# Side-chain swaps in a minibinder against Streptococcus dipicolinate synthase

The target is dipicolinate synthase from Streptococcus.

Target sequence: MYQVVKMQAEFEPWWFFEDWQKNITESADFIQFDEALVCFKEEWQRLYQKLPCYQSRQTLLAAFWSSKEQYWCEECADYLQNYHSLLLLEDWEIVSQKHYIACFEQQKGLVSFSG

Starting binder: NLFEEALRFFISVIRNLLSKGKEPTFRVVLYRVKKYAGGDQDMQAIFLPLMQTFFRLKREAEAQ

Predicted structure:
């Protein structure tokens, strides 16, 4: 079983915190990887057209954002970036390596340029 | 090595917060480690389990 998941959080999808699933905004289930991949590609393109910055990994995890969508964190004394994330999961975990897709390893507009 | 660097930084974050009388919450600790890692996937892979372990132990200690 495969899941295409959309989520919003103050961190990218590769930070799998305890209870990370509470940040899910949408999900869809697929029996076949190819069906999930078609859905993932469509949603990836939609987010790409709406948001100027992204980081996407060959593991089929991607984060999209705009610097205009930041929220104050009192304990940080700074603003945190909101991320619109897209995930393709295999049984609610990162897909097996056989499903990695190298062309998804790309990025644009990293939040911190100074490092 | 990278693990020793990440562990040293993680400990320094916790010590710094405690020395100022501040609570090391998920939110503030993640903020600090994300800023340090800066997109380095190897560093992220080390920090994630460190955070999970620390906050699990903290939660268990607070429940007693």
């Amino acid at each position: 079983m495969y899941q295409v998941v959309k989520m919003q959080a103050e961190f990218e999808p590769w930070w799998f915190f305890e209870d990370w699933q509470k940040n899910i905004t949408e999900s869809a289930d697929f029996i076949q990887f190819d069906e999930a991949l078609v859905c993932f590609k469509e949603e990836w393109q939609r987010l790409y057209q709406k948001l100027p910055c992204y980081q996407s990994r060959q593991t089929l995890l991607a984060a999209f954002w705009s610097s205009k969508e930041q929220y104050w964190c009192e304990e940080c004394a700074d603003y945190l970036q909101n991320y619109h994330s897209l995930l393709l999961l295999e049984d609610w975990e990162i897909v097996s390596q056989k499903h990695y897709i190298a062309c998804f390893e790309q990025q644009k507009g990293l939040v911190s340029f100074s490092g | 090595n990278l693990f020793e660097e990440a562990l040293r930084f993680f400990i320094s974050v916790i010590r710094n917060l405690l020395s100022k009388g501040k609570e090391p919450t998920f939110r503030v600790v993640l903020y600090r480690v994300k800023k340090y890692a800066g997109g380095d996937q190897d560093m992220q892979a080390i920090f994630l389990p460190l955070m999970q372990t620390f906050f699990r132990l903290k939660r268990e200690a607070e429940a007693q």

All structures and binding outcomes here are computed predictions, and none comes from an experiment.

## The contact faces of helices 2 and 3

Round 1 swaps binder Val33 to Ile and Lys34 to Glu. Val33 grazes target Trp15, while Lys34 rests on that ring and forms a salt bridge with target Glu12. Predicted affinity falls, so the starting design remains the baseline. Ile33 adds no contact. Glu34 hydrogen-bonds to Trp15 and meets target Phe113, but probably repels Glu12.

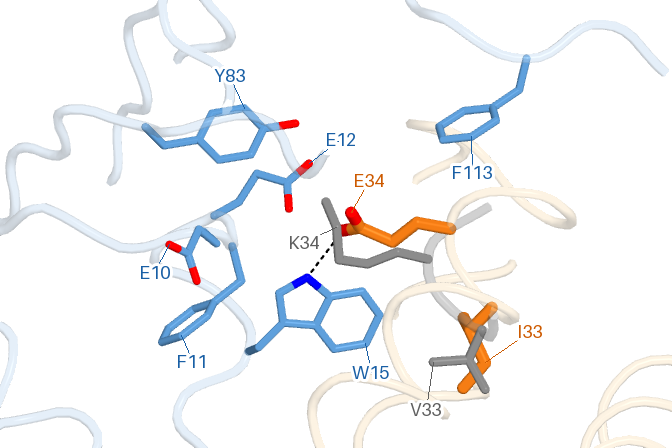
Val33 to Ile and Lys34 to Glu near target Glu12 and Trp15, with old side chains gray, new ones orange and target residues blue. Each close-up shows one of several predicted models, with close polar atoms joined by dashes; the text goes by what most predictions agree on, which may be fewer bonds.

Round 2 changes Arg27 to Phe and Leu48 to Met. Arg27 pairs with target Glu10 and Glu75 and lies against Cys73 and Leu80; Leu48 touches target Trp15. The variant is expected to be a far weaker binder and is dropped. It cannot be placed reliably on the target, so contacts offer no explanation.

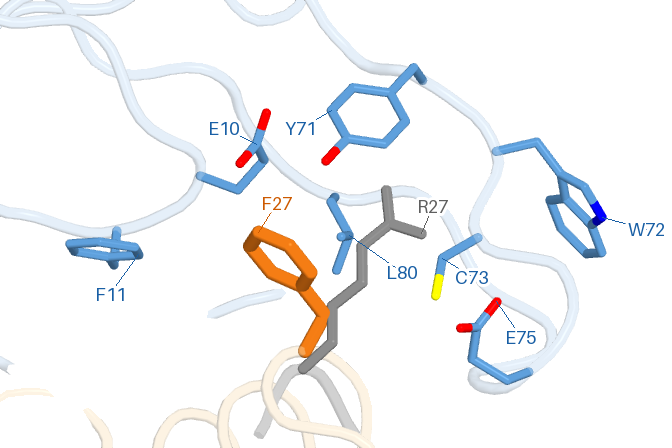
Arg27 to Phe, with target Glu10, Cys73, Glu75 and Leu80.

Round 3 swaps Gln44 to Tyr and Arg59 to Lys. Gln44 touches target Trp15 and hydrogen-bonds to Arg57, while Arg59 pairs with target Glu18. Predicted affinity falls, leaving the baseline unchanged. Tyr44 keeps only Trp15, and Lys59 finds no stable partner. The lost polar links may contribute, as may lost packing by binder Phe47 and Met51.

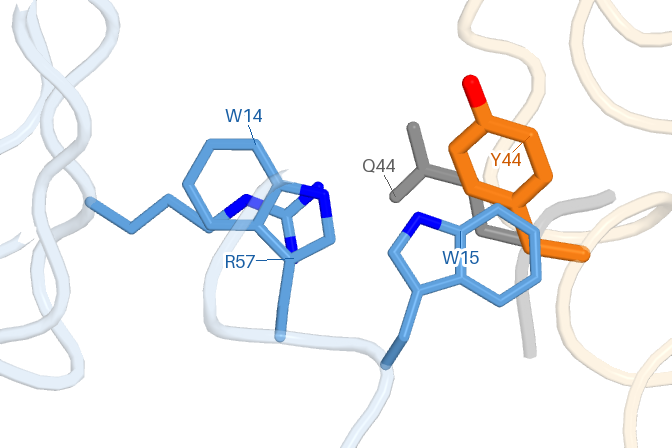
Gln44 to Tyr beside target Trp15 and Arg57.

Round 4 takes Gln44 to Glu and Gln52 to Asn. The glutamines hydrogen-bond to target Arg57 and the Phe16 backbone, respectively. Predicted affinity rises, and both swaps enter the baseline. Glu44 forms a salt bridge with Arg57. Asn52 meets target Phe17 and hydrogen-bonds to the backbone of Glu18, which also gains a salt bridge from binder Arg56. Better charge pairing plausibly helps, although binder Arg27 loses its bridge to target Glu75.

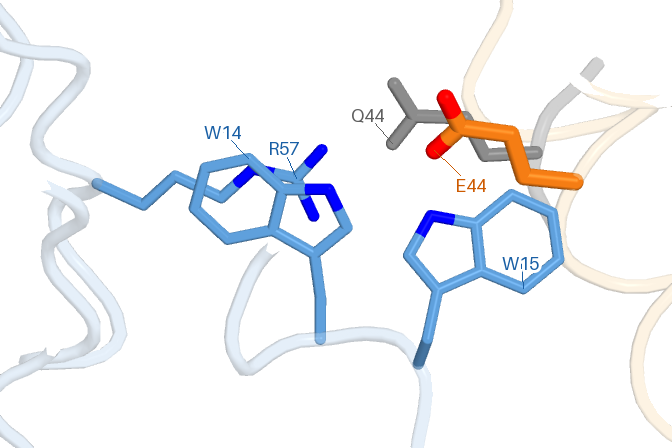
Gln44 to Glu beside target Trp15 and Arg57.

## Helix 2 and the target's Cys73 to Leu80 segment

Round 5 changes only Arg27 to Ile. In this baseline, the arginine pairs with target Glu10 and touches Cys73 and Leu80. Predicted affinity falls sharply, and the swap is discarded. Ile27 reaches only Leu80, suggesting that a short, branched hydrocarbon cannot replace arginine's length and charge.

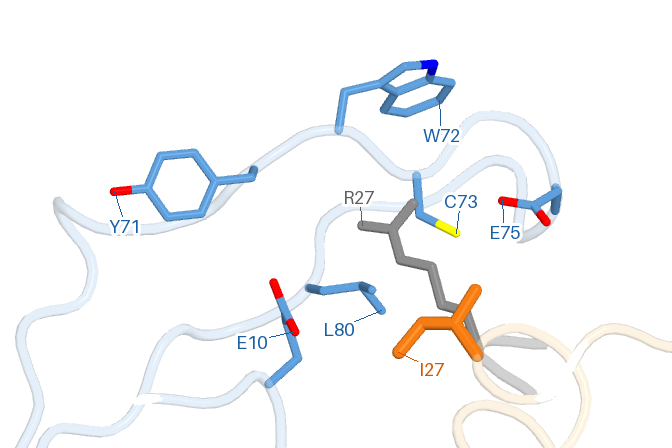
Arg27 to Ile, with target Glu10, Cys73 and Leu80.

Round 6 swaps Tyr31 to Asp and Gln41 to Asn. Tyr31 lies against target Cys76, Asp78 and Leu80, hydrogen-bonding to Asp78; Gln41 touches target Arg57. Predicted affinity is essentially unchanged, and the baseline stays. Asp31 keeps those neighbors but brings like charge near Asp78. New links may compensate, including a hydrogen bond from Asn41 to Arg57 and a salt bridge from binder Lys35 to Asp78.

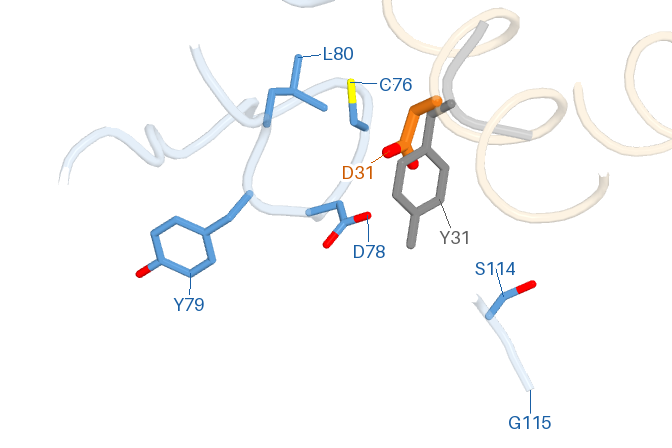
Tyr31 to Asp among target Cys76, Asp78 and Leu80.

Round 7 introduces Phe26 to Trp and Val28 to Arg. Phe26 contacts target Phe11 and Phe17, and Val28 contacts target Glu75 and Cys76. A much weaker binder is expected, so neither swap is kept. Trp26 retains both rings, while Arg28 hydrogen-bonds to the Glu75 backbone but leaves Cys76. Binder Arg27 and Asn52 lose some packing partners, perhaps because the added bulk shifts the fit.

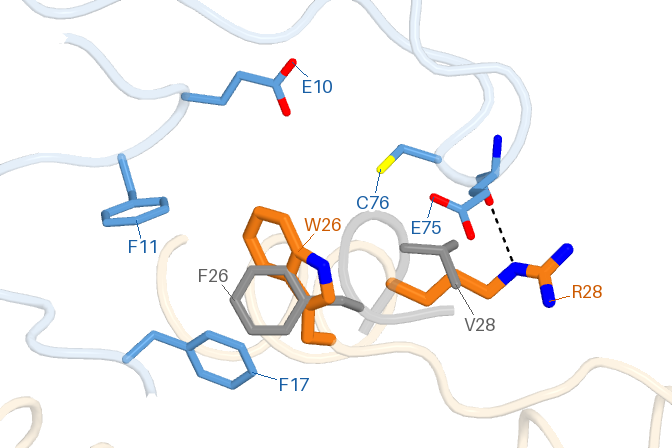
Phe26 to Trp and Val28 to Arg, with target Phe11, Phe17, Glu75 and Cys76.

## Helix 3 around target Trp15 and Arg57

Round 8 swaps Leu48 to Tyr, where the leucine nestles against target Trp15, Phe16 and Phe17. Predicted affinity falls, and leucine stays. Tyr48 misses Phe16, and binder Glu44 loses its bridge to target Arg57. The ring is probably too large for this site.

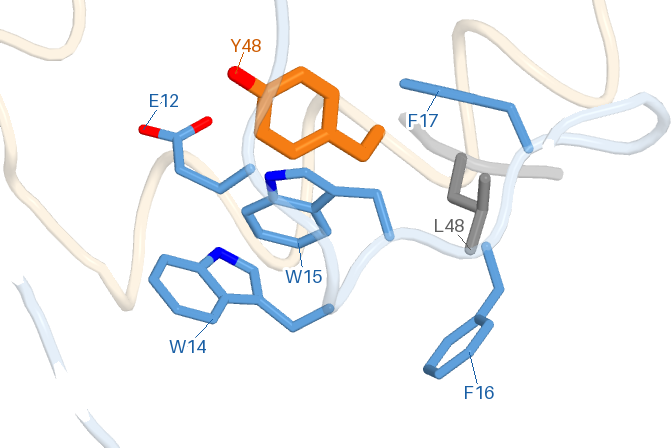
Leu48 to Tyr against target Trp15, Phe16 and Phe17.

Round 9 changes Glu44 to Gln and Arg56 to Met, which currently pair with target Arg57 and Glu18, respectively. The result is expected to be a weaker binder and is set aside. Gln44 still hydrogen-bonds to Arg57, but Met56 only brushes Glu18. Removing the salt bridges is the likely cost.

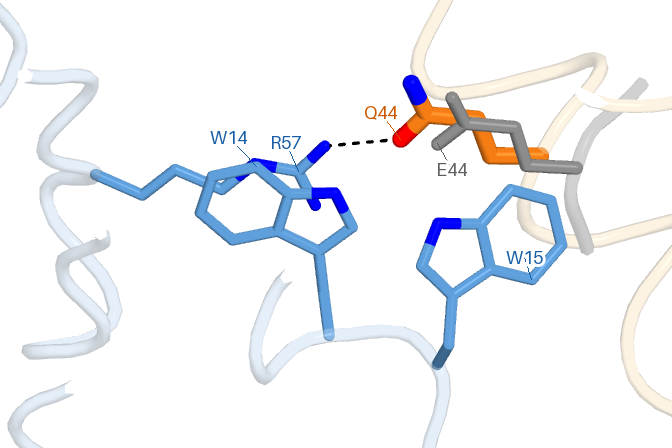
Glu44 to Gln beside target Trp15 and Arg57.

Round 10 swaps Gln41 to Arg and Leu48 to Val. Gln41 touches target Arg57, and Leu48 touches target Trp15, Phe16 and Phe17. This design is expected to be a stronger binder and becomes the baseline. Arg41 forms a salt bridge with target Glu105 despite the nearby positive Arg57, and Val48 keeps the aromatic contacts. Binder Val33 also settles onto Trp15. The new bridge, a closer fit, or both may account for the gain.

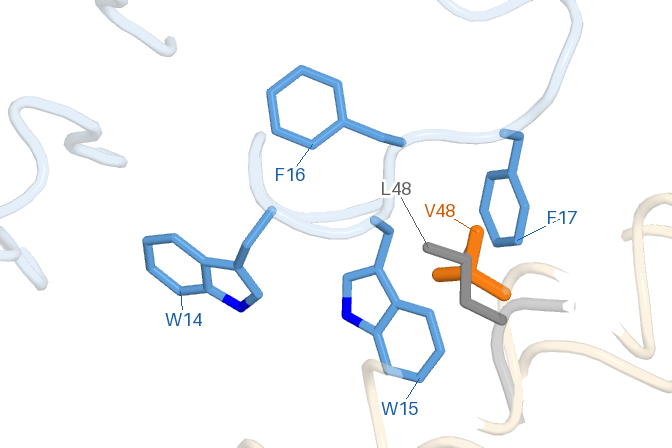
Leu48 to Val against target Trp15, Phe16 and Phe17.

## The target's aromatic loop and surrounding acids

Round 11 takes Thr25 to Ala and Phe47 to Gly. Thr25, in a binder loop, hydrogen-bonds to target Glu75, while Phe47 leans on target Trp15. Predicted affinity falls steeply, and the baseline holds. Neither replacement maintains a target contact, and binder Leu30, Val33 and Lys34 lose their packing against Trp15. Glycine may also destabilize helix 3.

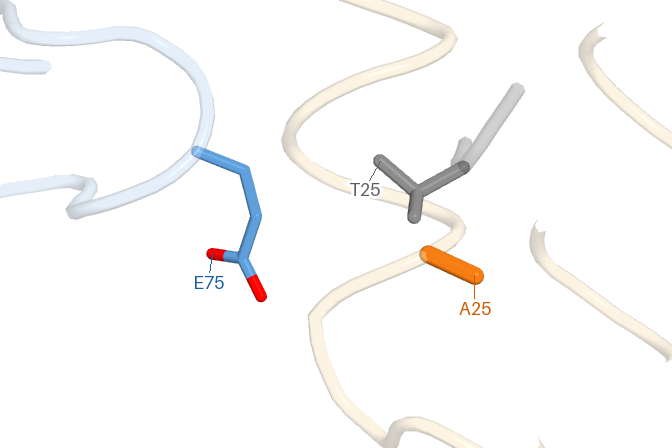
Thr25 to Ala beside target Glu75.

Round 12 swaps Arg27 to Tyr and Asn52 to Ser. Arg27 contacts target Glu10, Cys73 and Leu80, and Asn52 contacts target Phe17 and Glu18. The variant is expected to be a far weaker binder and is not retained. Tyr27 offers Glu10 a hydrogen bond in place of a salt bridge, while Ser52 keeps only the bond to the Glu18 backbone. Lost charge and lost packing could both matter.

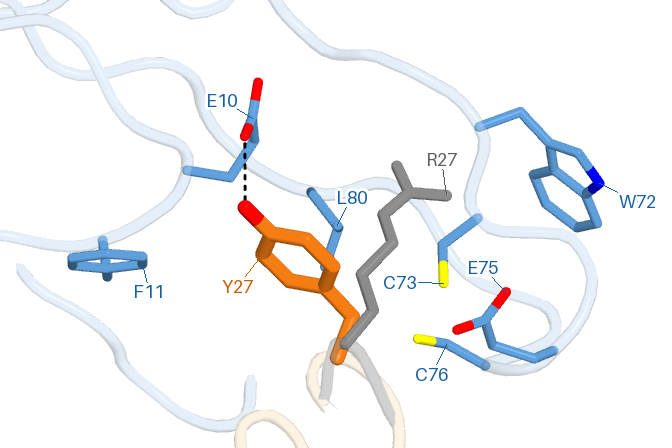
Arg27 to Tyr, with target Glu10, Phe11 and Leu80.

Round 13 changes Lys34 to Val and Arg56 to Ser, the respective salt-bridge partners of target Glu12 and Glu18. A large fall in predicted affinity rules the pair out. Val34 still touches target Trp15, but Ser56 scarcely reaches Glu18. Both acids lose these positive partners, which probably drives the decline.

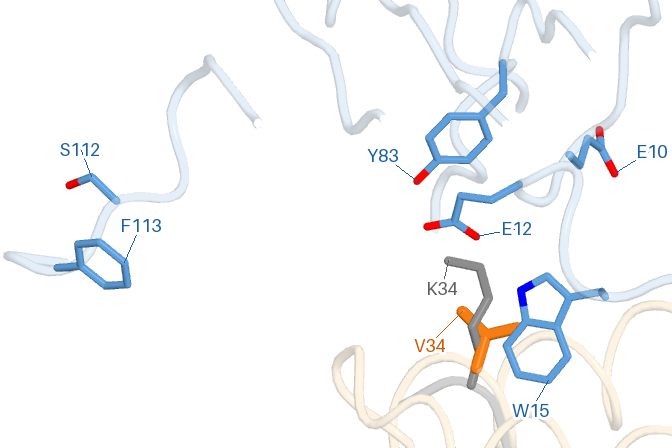
Lys34 to Val near target Glu12 and Trp15.

Round 14 swaps Arg27 to Leu and Leu30 to Val. Arg27 pairs with target Glu10, while Leu30 spans target Phe11, Trp15 and Phe17. Predicted affinity falls, and neither swap carries forward. Leu27 preserves packing without the charge, and Val30 no longer reaches Trp15; either loss could be responsible.

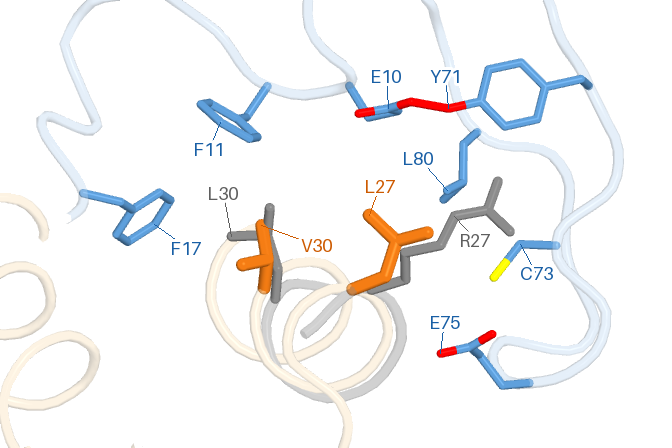
Arg27 to Leu and Leu30 to Val, with target Glu10, Phe11, Phe17 and Leu80.

Round 15 introduces Phe26 to Tyr and Arg41 to Phe. Phe26 touches target Phe11 and Phe17, and Arg41 pairs with target Glu105 beside Arg57. A much weaker binder is expected, so the baseline stands. Tyr26 keeps only Phe17, and Phe41 only Arg57. The missing Glu105 bridge is a plausible cause, though the swaps are not tested separately.

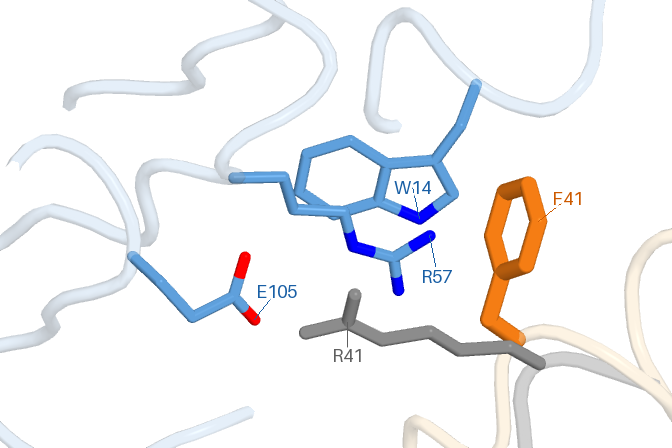
Arg41 to Phe near target Arg57 and Glu105.

Round 16 changes only Phe26 to Arg, again replacing the ring that meets target Phe11 and Phe17. Predicted affinity rises, and the swap joins the baseline. Arg26 gives up Phe11 but lies along Phe17 and forms a salt bridge with target Asp19. Binder Arg27 also regains its bridge to target Glu75. Arginine's hydrocarbon stem and charged tip seem to suit this border between aromatic and acidic surface.

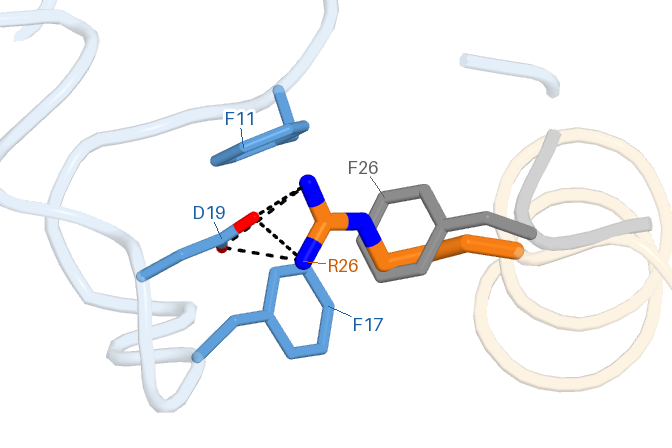
Phe26 to Arg, with target Phe11, Phe17 and Asp19.

Round 17 swaps Arg27 to Tyr and Phe47 to Tyr. Arg27 now pairs with target Glu10 and Glu75, and Phe47 rests on target Trp15. Predicted affinity falls sharply, and both swaps are dropped. Tyr27 hydrogen-bonds to Glu10 but loses Glu75 and Cys73, while Tyr47 makes only glancing contact with Trp15. The lost salt bridges and looser ring packing probably both contribute.

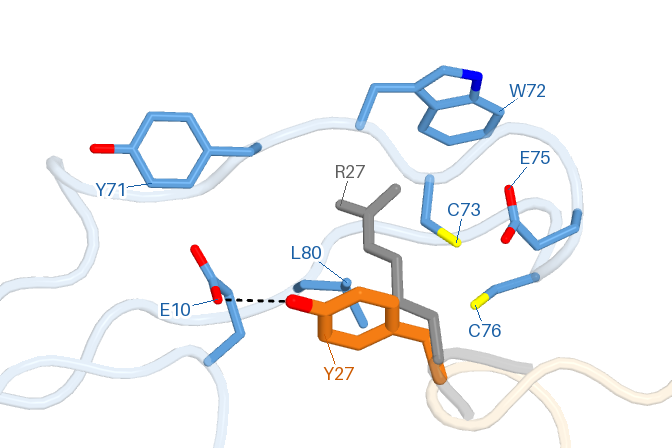
Arg27 to Tyr, with target Glu10, Cys73, Glu75 and Leu80.

## The whole interface

The best design comes from round 16 and carries Phe26 to Arg, Gln41 to Arg, Gln44 to Glu, Leu48 to Val and Gln52 to Asn. It is expected to be a far stronger binder than the starting design, and its interface is modelled with confidence.

Final binder: NLFEEALRFFISVIRNLLSKGKEPTRRVVLYRVKKYAGGDRDMEAIFVPLMNTFFRLKREAEAQ

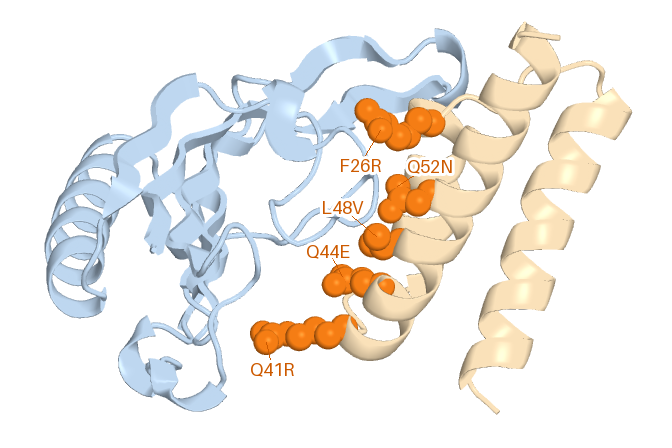
The final complex, with the target pale blue, the binder pale orange and side chains that differ from the start as orange spheres.

The predictions favor a hydrophobic center bordered by complementary charges. Binder Leu30, Val33, Phe47, Val48 and Met51 cover the target's aromatic loop, especially Trp15 and Phe17. Position 48 appears to prefer a compact aliphatic side chain to tyrosine.

Around that center, they favor long, positive side chains facing the target's acids: binder Arg26 toward Asp19, Arg27 toward Glu10 and Glu75, Lys34 toward Glu12, Arg41 toward Glu105, and Arg56 and Arg59 toward Glu18. Binder Glu44 supplies the opposite charge for target Arg57, while the small polar Thr25 and Asn52 add hydrogen bonds. Single swaps support arginine at positions 26 and 27; most other preferences rest on paired swaps or modelled contacts.

The predictions argue most consistently against replacing binder Arg27, since every variant lacking it is expected to bind more weakly. They also disfavor an acid facing target Glu12, neutral replacements for salt-bridging residues, and thinner packing around target Trp15.